# Editing a minibinder against a DjlA N-terminal domain protein

Our target was a co-chaperone DjlA N-terminal domain-containing protein from Pseudomonadota.

Target sequence: MLDLATAQLGLNHIQCIVRALHDLANTDGLHATEEAMIQGFYALCRDDAHAPISYDELVREPFDPAQAAEVFDAPASKAALLHSCLLLAYADGVCSAAERARIATLARALGVSDADLAVLEEQVRDHLIQQIAHIENVDALRDVARELGERS

Starting binder sequence: MTEIEKLEAAIKELKNQAAQVEAVAEDAKAGKPLKLGELGDSAMLQWVKELVAGKEPNEDEKLFIYLVLFMAELVVTKQIMAYQKQIEELKQ

Predicted starting complex, target first:
Amino acid sequence: MLDLATAQLGLNHIQCIVRALHDLANTDGLHATEEAMIQGFYALCRDDAHAPISYDELVREPFDPAQAAEVFDAPASKAALLHSCLLLAYADGVCSAAERARIATLARALGVSDADLAVLEEQVRDHLIQQIAHIENVDALRDVARELGERS
Amino acid sequence: MTEIEKLEAAIKELKNQAAQVEAVAEDAKAGKPLKLGELGDSAMLQWVKELVAGKEPNEDEKLFIYLVLFMAELVVTKQIMAYQKQIEELKQ
Repeated sequence: MLDLATAQLGLNHIQCIVRALHDLANTDGLHATEEAMIQGFYALCRDDAHAPISYDELVREPFDPAQAAEVFDAPASKAALLHSCLLLAYADGVCSAAERARIATLARALGVSDADLAVLEEQVRDHLIQQIAHIENVDALRDVARELGERS
Repeated sequence: MTEIEKLEAAIKELKNQAAQVEAVAEDAKAGKPLKLGELGDSAMLQWVKELVAGKEPNEDEKLFIYLVLFMAELVVTKQIMAYQKQIEELKQ
């Protein structure tokens, strides 16, 4: 199983994560709130790492999963990338078919098996439930997560 | 309590959580001890707790912490958006 806790992420990994998230967020039309969050995440990392490339410069180029495979060569860093993408896609409880296809393509480019991707999806489901467990509407989110696990 | 009032209360709690996540991110940037206890008990937050136990994070560890905090805030923010949409649908 891929273990994010051992991920060693440098600036080049962060930049690739930002590009991947931006590409995924554009799949069903870019939501201004999602882009603001991705941009703010990069700005925080950029300031701390003294990166010269702005967010706009970084996302100008189309995202290429094959380039991600050159950057992400360790299981833990691959898991960090895929987990972030899965959270973006599933955070409101529904992942579109187009988002699923983009994530599956990325996983295959990274050499992550369908079985390992399914494990990451389960971890994302558990994360969503655990983080919002204090919220009164958690049962609806659990029902969506159970349906995804029972897909036939 | 009406369904809209329940959703508004849930949004208020989610906004409090988002503010706590942002405060932790500011502390991480400033090199201050991180107060993770009120962010919940998710496996991802446990990863950060173990990473920073008793020490200041180095530069690479800071990037990982920022990623985890981003993911935590993303979940909260998208849930707020979903609840706001449900409120609008209930008002129609």

All the structures and outcomes that follow came from computation, and none was measured in an experiment.

## 1. E73K

We began with E73K, in the binder's third helix, which was predicted to leave binding about the same. Glu73 had rested against the target's Met37, whereas lysine only grazed it. Elsewhere, the salt bridge from binder Lys62 to target Asp48 disappeared. Since even a charge reversal mattered so little, this position probably contributed little. The starting sequence remained our working design.

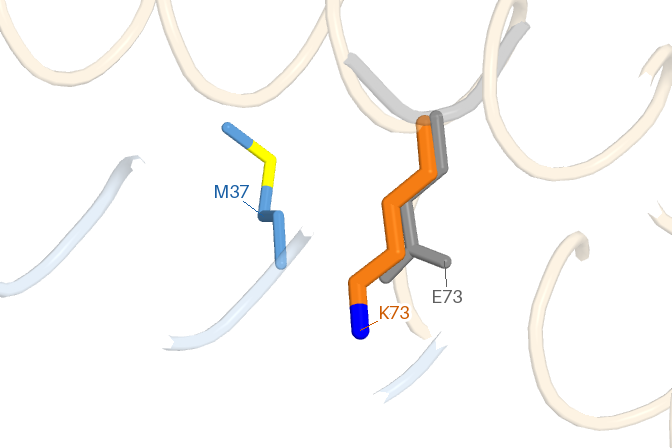
E73K beside the target's Met37, with the old side chain in gray, the new one in orange and target residues in blue. Only one of the repeated predictions is pictured each time, with dashes for its possible hydrogen bonds; a bond that most other predictions lack is treated as absent in the text.

## 2. A43H

A43H, in the second helix, was computed to be neutral. Alanine had only brushed the target's Gln130, and the larger histidine did no more. The binder shifted, bringing its Leu74 against target Leu87 while its Phe64 left target Ala7. The extra bulk found no real partner, and the edit was dropped.

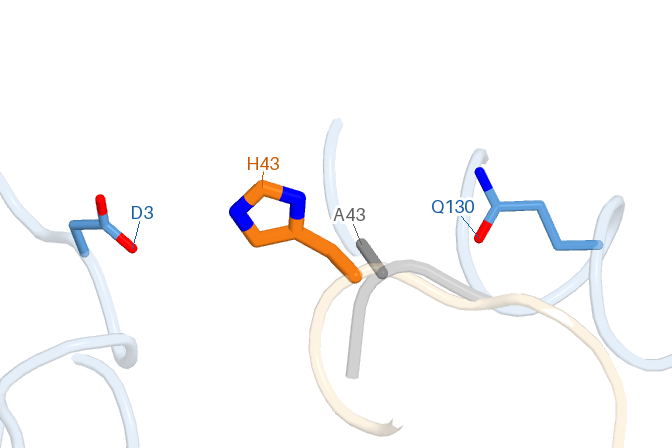
A43H with the target's Asp3 and Gln130.

## 3. D60E

Next came D60E, in the loop before the third helix, with no appreciable change in predicted binding. Aspartate had skimmed the target's Leu9, and glutamate, with the same charge and a longer reach, skimmed both Gln8 and Leu9. The pose moved: binder Glu3 gained a salt bridge to target Arg151, among other new contacts, while binder Leu67 lost target Ile17. With no net benefit, Asp60 stayed.

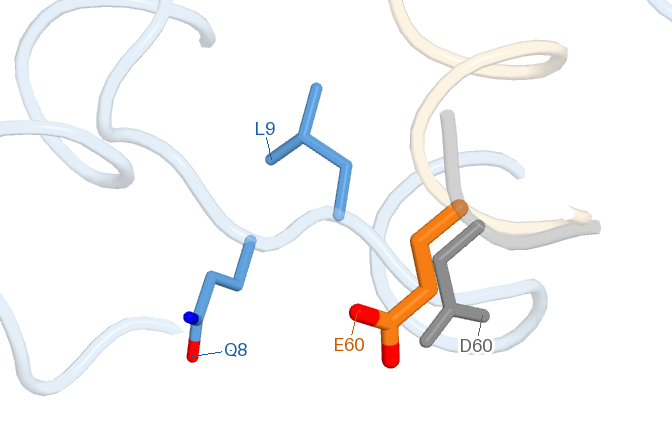
D60E near the target's Gln8 and Leu9.

## 4. Q17S and K78V

Together, Q17S in the first helix and K78V in the third were predicted to impair binding. Gln17 had been at the fringe of the target's Gln131, and serine settled against Ile135 instead.

Now consider Lys78. It had lain against the target's Glu34, Ala91 and Asp92, forming a salt bridge with Glu34 and a hydrogen bond to the backbone of Leu88. Valine reached only Ala91 and Asp92. Removing a positive charge from this acidic patch was a plausible cause, though the paired edits could not be judged separately. We kept neither.

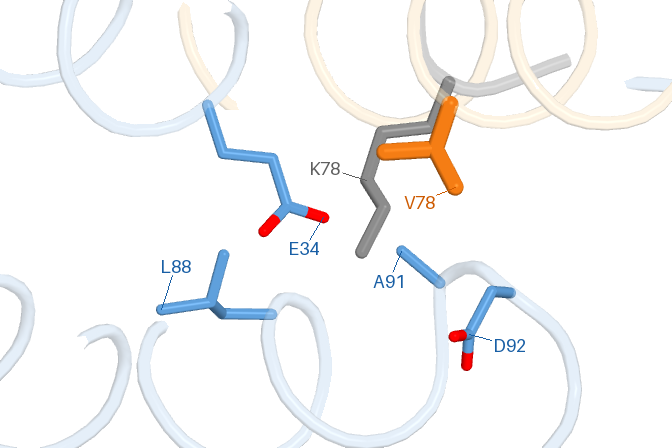
K78V with the target's Glu34, Leu88, Ala91 and Asp92.

## 5. L63V

Shortening a side chain early in the third helix, L63V was predicted to diminish binding. Leucine had spanned the target's Gly10, Ile14 and Cys45, but valine held only Ile14. Nearby, binder Leu67 lost target Ile17, and the bridge from binder Lys62 to target Asp48 broke. Both side chains are hydrophobic, so the likely issue was reach. The working design retained leucine.

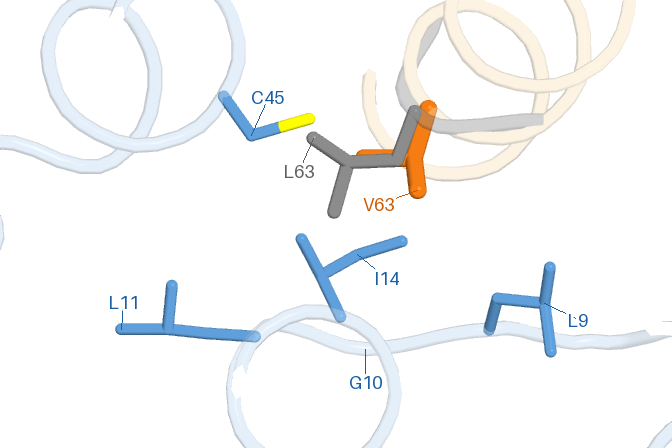
L63V among the target's Leu9, Gly10, Leu11, Ile14 and Cys45.

## 6. V68A

V68A, further along that helix, was predicted to improve binding. Neither valine nor alanine made a lasting contact with the target, and the only change elsewhere was that binder Phe70 left target Leu21. So the contacts did not explain the gain. Alanine suits a helix better than valine does, and it may have helped the binder hold its shape. This became the working design.

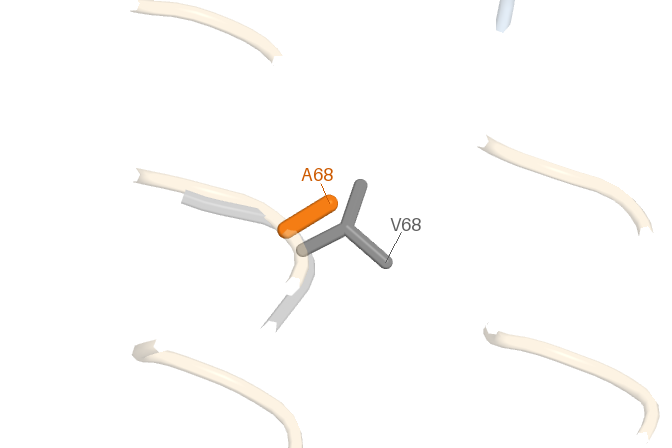
V68A, with no target residue close enough to be drawn.

## 7. L74N

The third-helix edit L74N was computed to be highly unfavorable. Leu74 had nestled against the target's Met37 and Leu88, and with asparagine the binder could no longer be placed reliably. That left no new contacts to inspect. Presumably a polar amide was poorly suited to these nonpolar neighbors, which offered little to replace its hydrogen bonds with water. Leu74 stayed.

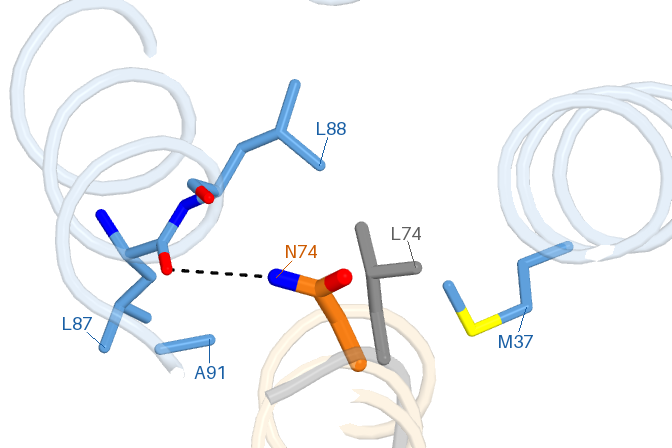
L74N with the target's Met37, Leu87, Leu88 and Ala91.

## 8. V75F

One residue along, V75F was predicted to impair binding. In the working design, valine sat against the target's Leu87 and Ala91. Phenylalanine met Leu128 and Gln131 instead, and binder Lys78 lost its packing against target Leu88. New contacts elsewhere, including binder Trp47 with target His83, did not compensate. The ring was perhaps too large for valine's niche, and we set it aside.

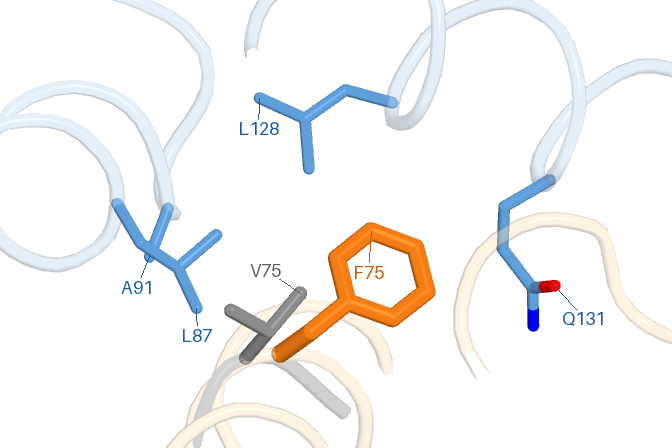
V75F with the target's Leu87, Ala91, Leu128 and Gln131.

## 9. L74F

With L74F, predicted binding was essentially unchanged. Phenylalanine preserved leucine's contacts with the target's Met37 and Leu88 and extended to Glu34 and Ile38. Other contacts were traded: binder Met71 gained target Leu88, for example, as binder Lys78 lost it. Set beside asparagine, this suggested that position 74 needed hydrophobic character but allowed some freedom in size. The working design kept leucine.

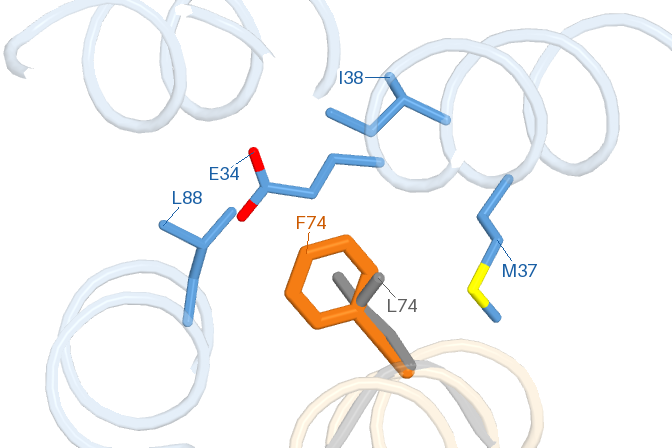
L74F among the target's Glu34, Met37, Ile38 and Leu88.

## 10. F70I

F70I, also in the third helix, was predicted to diminish binding sharply. The phenylalanine ring had covered the target's Met37, Ile38 and Phe41, whereas the isoleucine design had no dependable bound arrangement. Hydrophobicity alone was apparently insufficient. A smaller side chain, branched close to the backbone, probably could not fill the space of a broad, flat ring. Phe70 was retained.

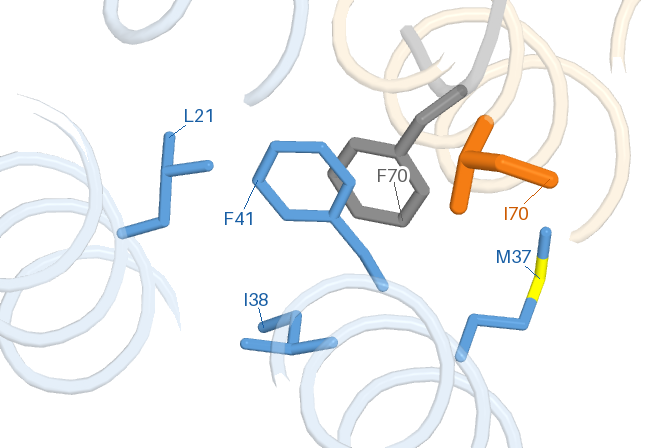
F70I, with the variant laid onto the earlier design's pose, beside the target's Leu21, Met37, Ile38 and Phe41.

## 11. D60V

Back in the loop, D60V was computed to be strongly unfavorable. Asp60 had rested on the target's Gln8 in the working design, and valine found no stable partner. The binder moved, losing the hydrogen bond from its Gln17 to target Gln131, along with packing of its Phe64 on target Ala7 and its Lys78 on target Leu88.

Asp60's modest contact hardly accounted for so large an effect. Recall that glutamate had been tolerated: an acidic side chain may have supported the loop or the start of the third helix, as valine could not. We kept Asp60.

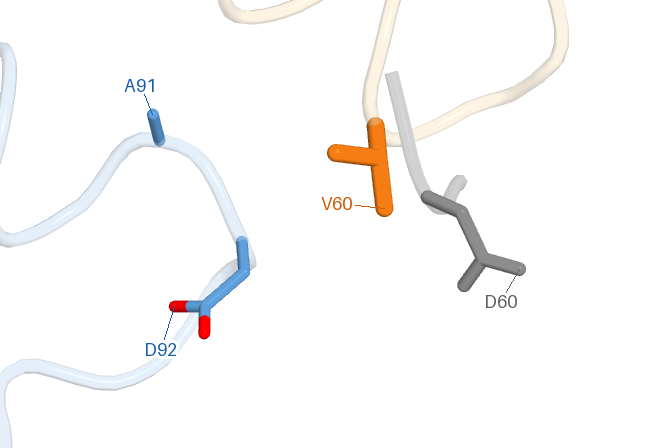
D60V, with the old binder laid onto the new pose and the target's Ala91 and Asp92 drawn.

## 12. F64V and Q79I

Two third-helix edits, F64V and Q79I, were jointly predicted to diminish binding. Phe64 had spread across the target's Leu4, Ala7, Leu9 and Ala80, while valine retained only Leu4 and Leu9. Gln79 had lightly touched the target's Ala91, Leu128 and Gln131, and isoleucine leaned on Ile132 instead.

The pose also shifted, with new hydrogen bonds to target Leu4 and Asp48 but loss of the one from binder Gln17 to target Gln131. Reduced hydrophobic coverage at position 64 or lost polarity at 79 could each have contributed. Neither edit went forward.

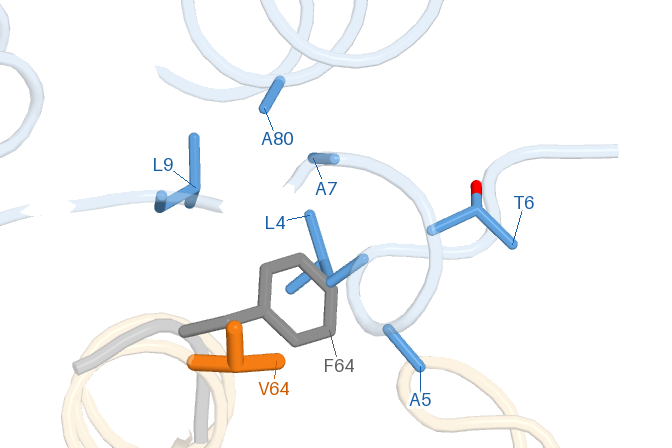
F64V with the target's Leu4, Ala5, Thr6, Ala7, Leu9 and Ala80.

## 13. F70L and Y83F

The combination of F70L and Y83F, both in the third helix, was computed to be unfavorable. Leu70 maintained contact with the target's Met37 and Phe41 but gave up Ile38. Phe83, lacking tyrosine's hydroxyl, turned a glancing contact with target Ile132 into closer packing, while binder Met81 lost target Thr33. The result was consistent with a preference for a ring at position 70, although Y83F might have shared responsibility. The working design was unchanged.

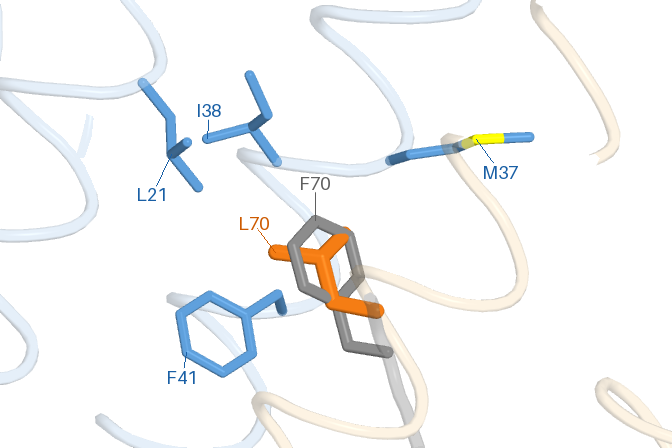
F70L beside the target's Leu21, Met37, Ile38 and Phe41.

## 14. K12A and W47Y

K12A in the first helix, together with W47Y in the second, was predicted to boost binding. Lys12 had just reached the target's Arg142, and alanine made no persistent contact, possibly relieving a little repulsion between positive charges.

Trp47 had lain against the target's Leu4. Tyrosine instead packed against His83, Leu87 and His127 and hydrogen-bonded to His83, so both its ring and its hydroxyl had partners. Binder Lys55 also gained a hydrogen bond to the backbone of target Ala5, although some packing elsewhere was lost. The tyrosine offered an appealing explanation, but neither edit was tested alone. Both entered the working design.

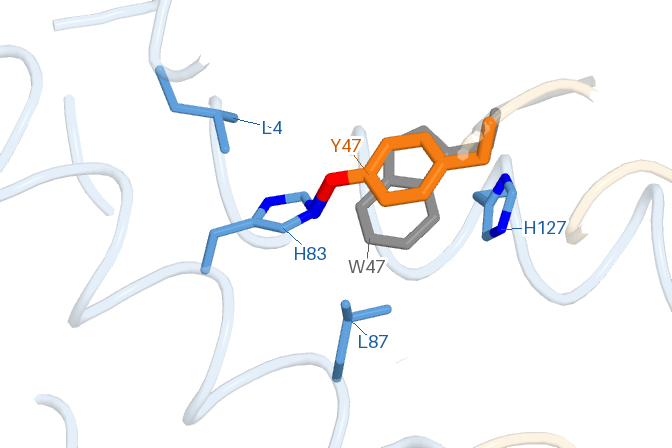
W47Y with the target's Leu4, His83, Leu87 and His127.

## 15. Q79M

Q79M, in the third helix, was predicted to impair binding. In the working design, Gln79 now formed hydrogen bonds to the target's Gln131 and the backbone of Ala91. Methionine replaced these with packing against Gln131 and Ile132. As with the earlier isoleucine, a nonpolar side chain reached Ile132 without a net gain, suggesting that the amide was more useful here. Gln79 stayed.

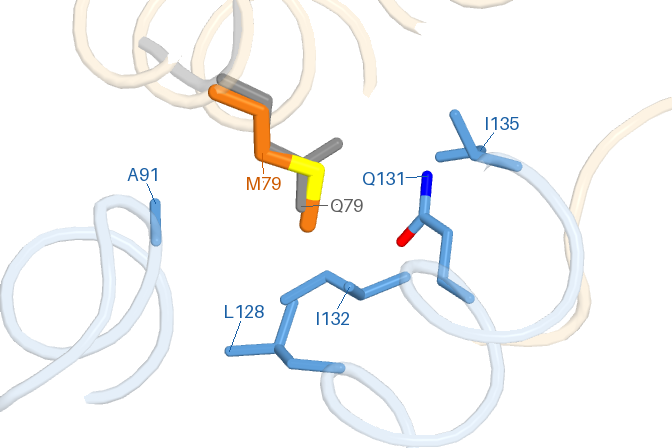
Q79M with the target's Ala91, Leu128, Gln131, Ile132 and Ile135.

## What the predictions favored

The best design was the fourteenth, carrying K12A, W47Y and V68A. It was predicted to bind far better than the starting sequence, with a confidently modelled interface.

Final binder sequence: MTEIEKLEAAIAELKNQAAQVEAVAEDAKAGKPLKLGELGDSAMLQYVKELVAGKEPNEDEKLFIYLALFMAELVVTKQIMAYQKQIEELKQ

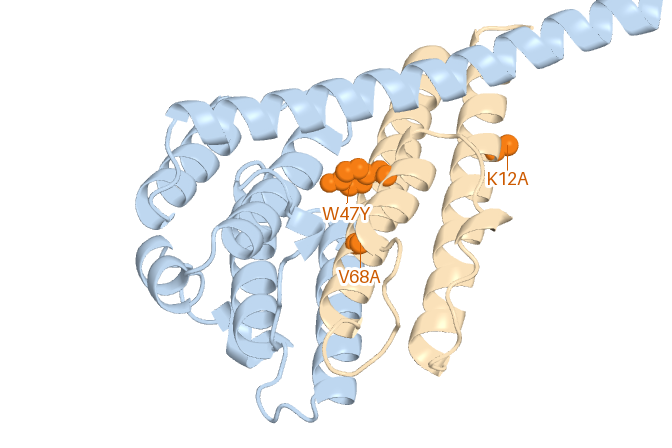
The final complex, with the target in pale blue, the binder in pale orange and the side chains that differ from the start as orange spheres.

So what did this target want? The predictions favored a hydrophobic face along the binder's third helix, with each side chain sized to its site. That meant leucine's reach at 63, an aromatic ring at 70 against target Met37, Ile38 and Phe41, leucine or phenylalanine at 74, and compact valine at 75. Binder Phe64 covered the target's N-terminal residues, though it was never edited alone. Binder Leu67 and Met71 continued this face but went untested.

Around that core, the predictions favored Gln79 for hydrogen bonding and an acidic residue at loop position 60. Paired edits gave more tentative support to Lys78 beside target Glu34, and to Tyr47 beside target His83 in combination with Ala12. Alanine was preferred at 68, away from the target.

The changes to avoid were shrinking the large hydrophobic side chains, putting a polar residue at 74, crowding position 75, and replacing the polar groups at 60 or 79 with nonpolar ones.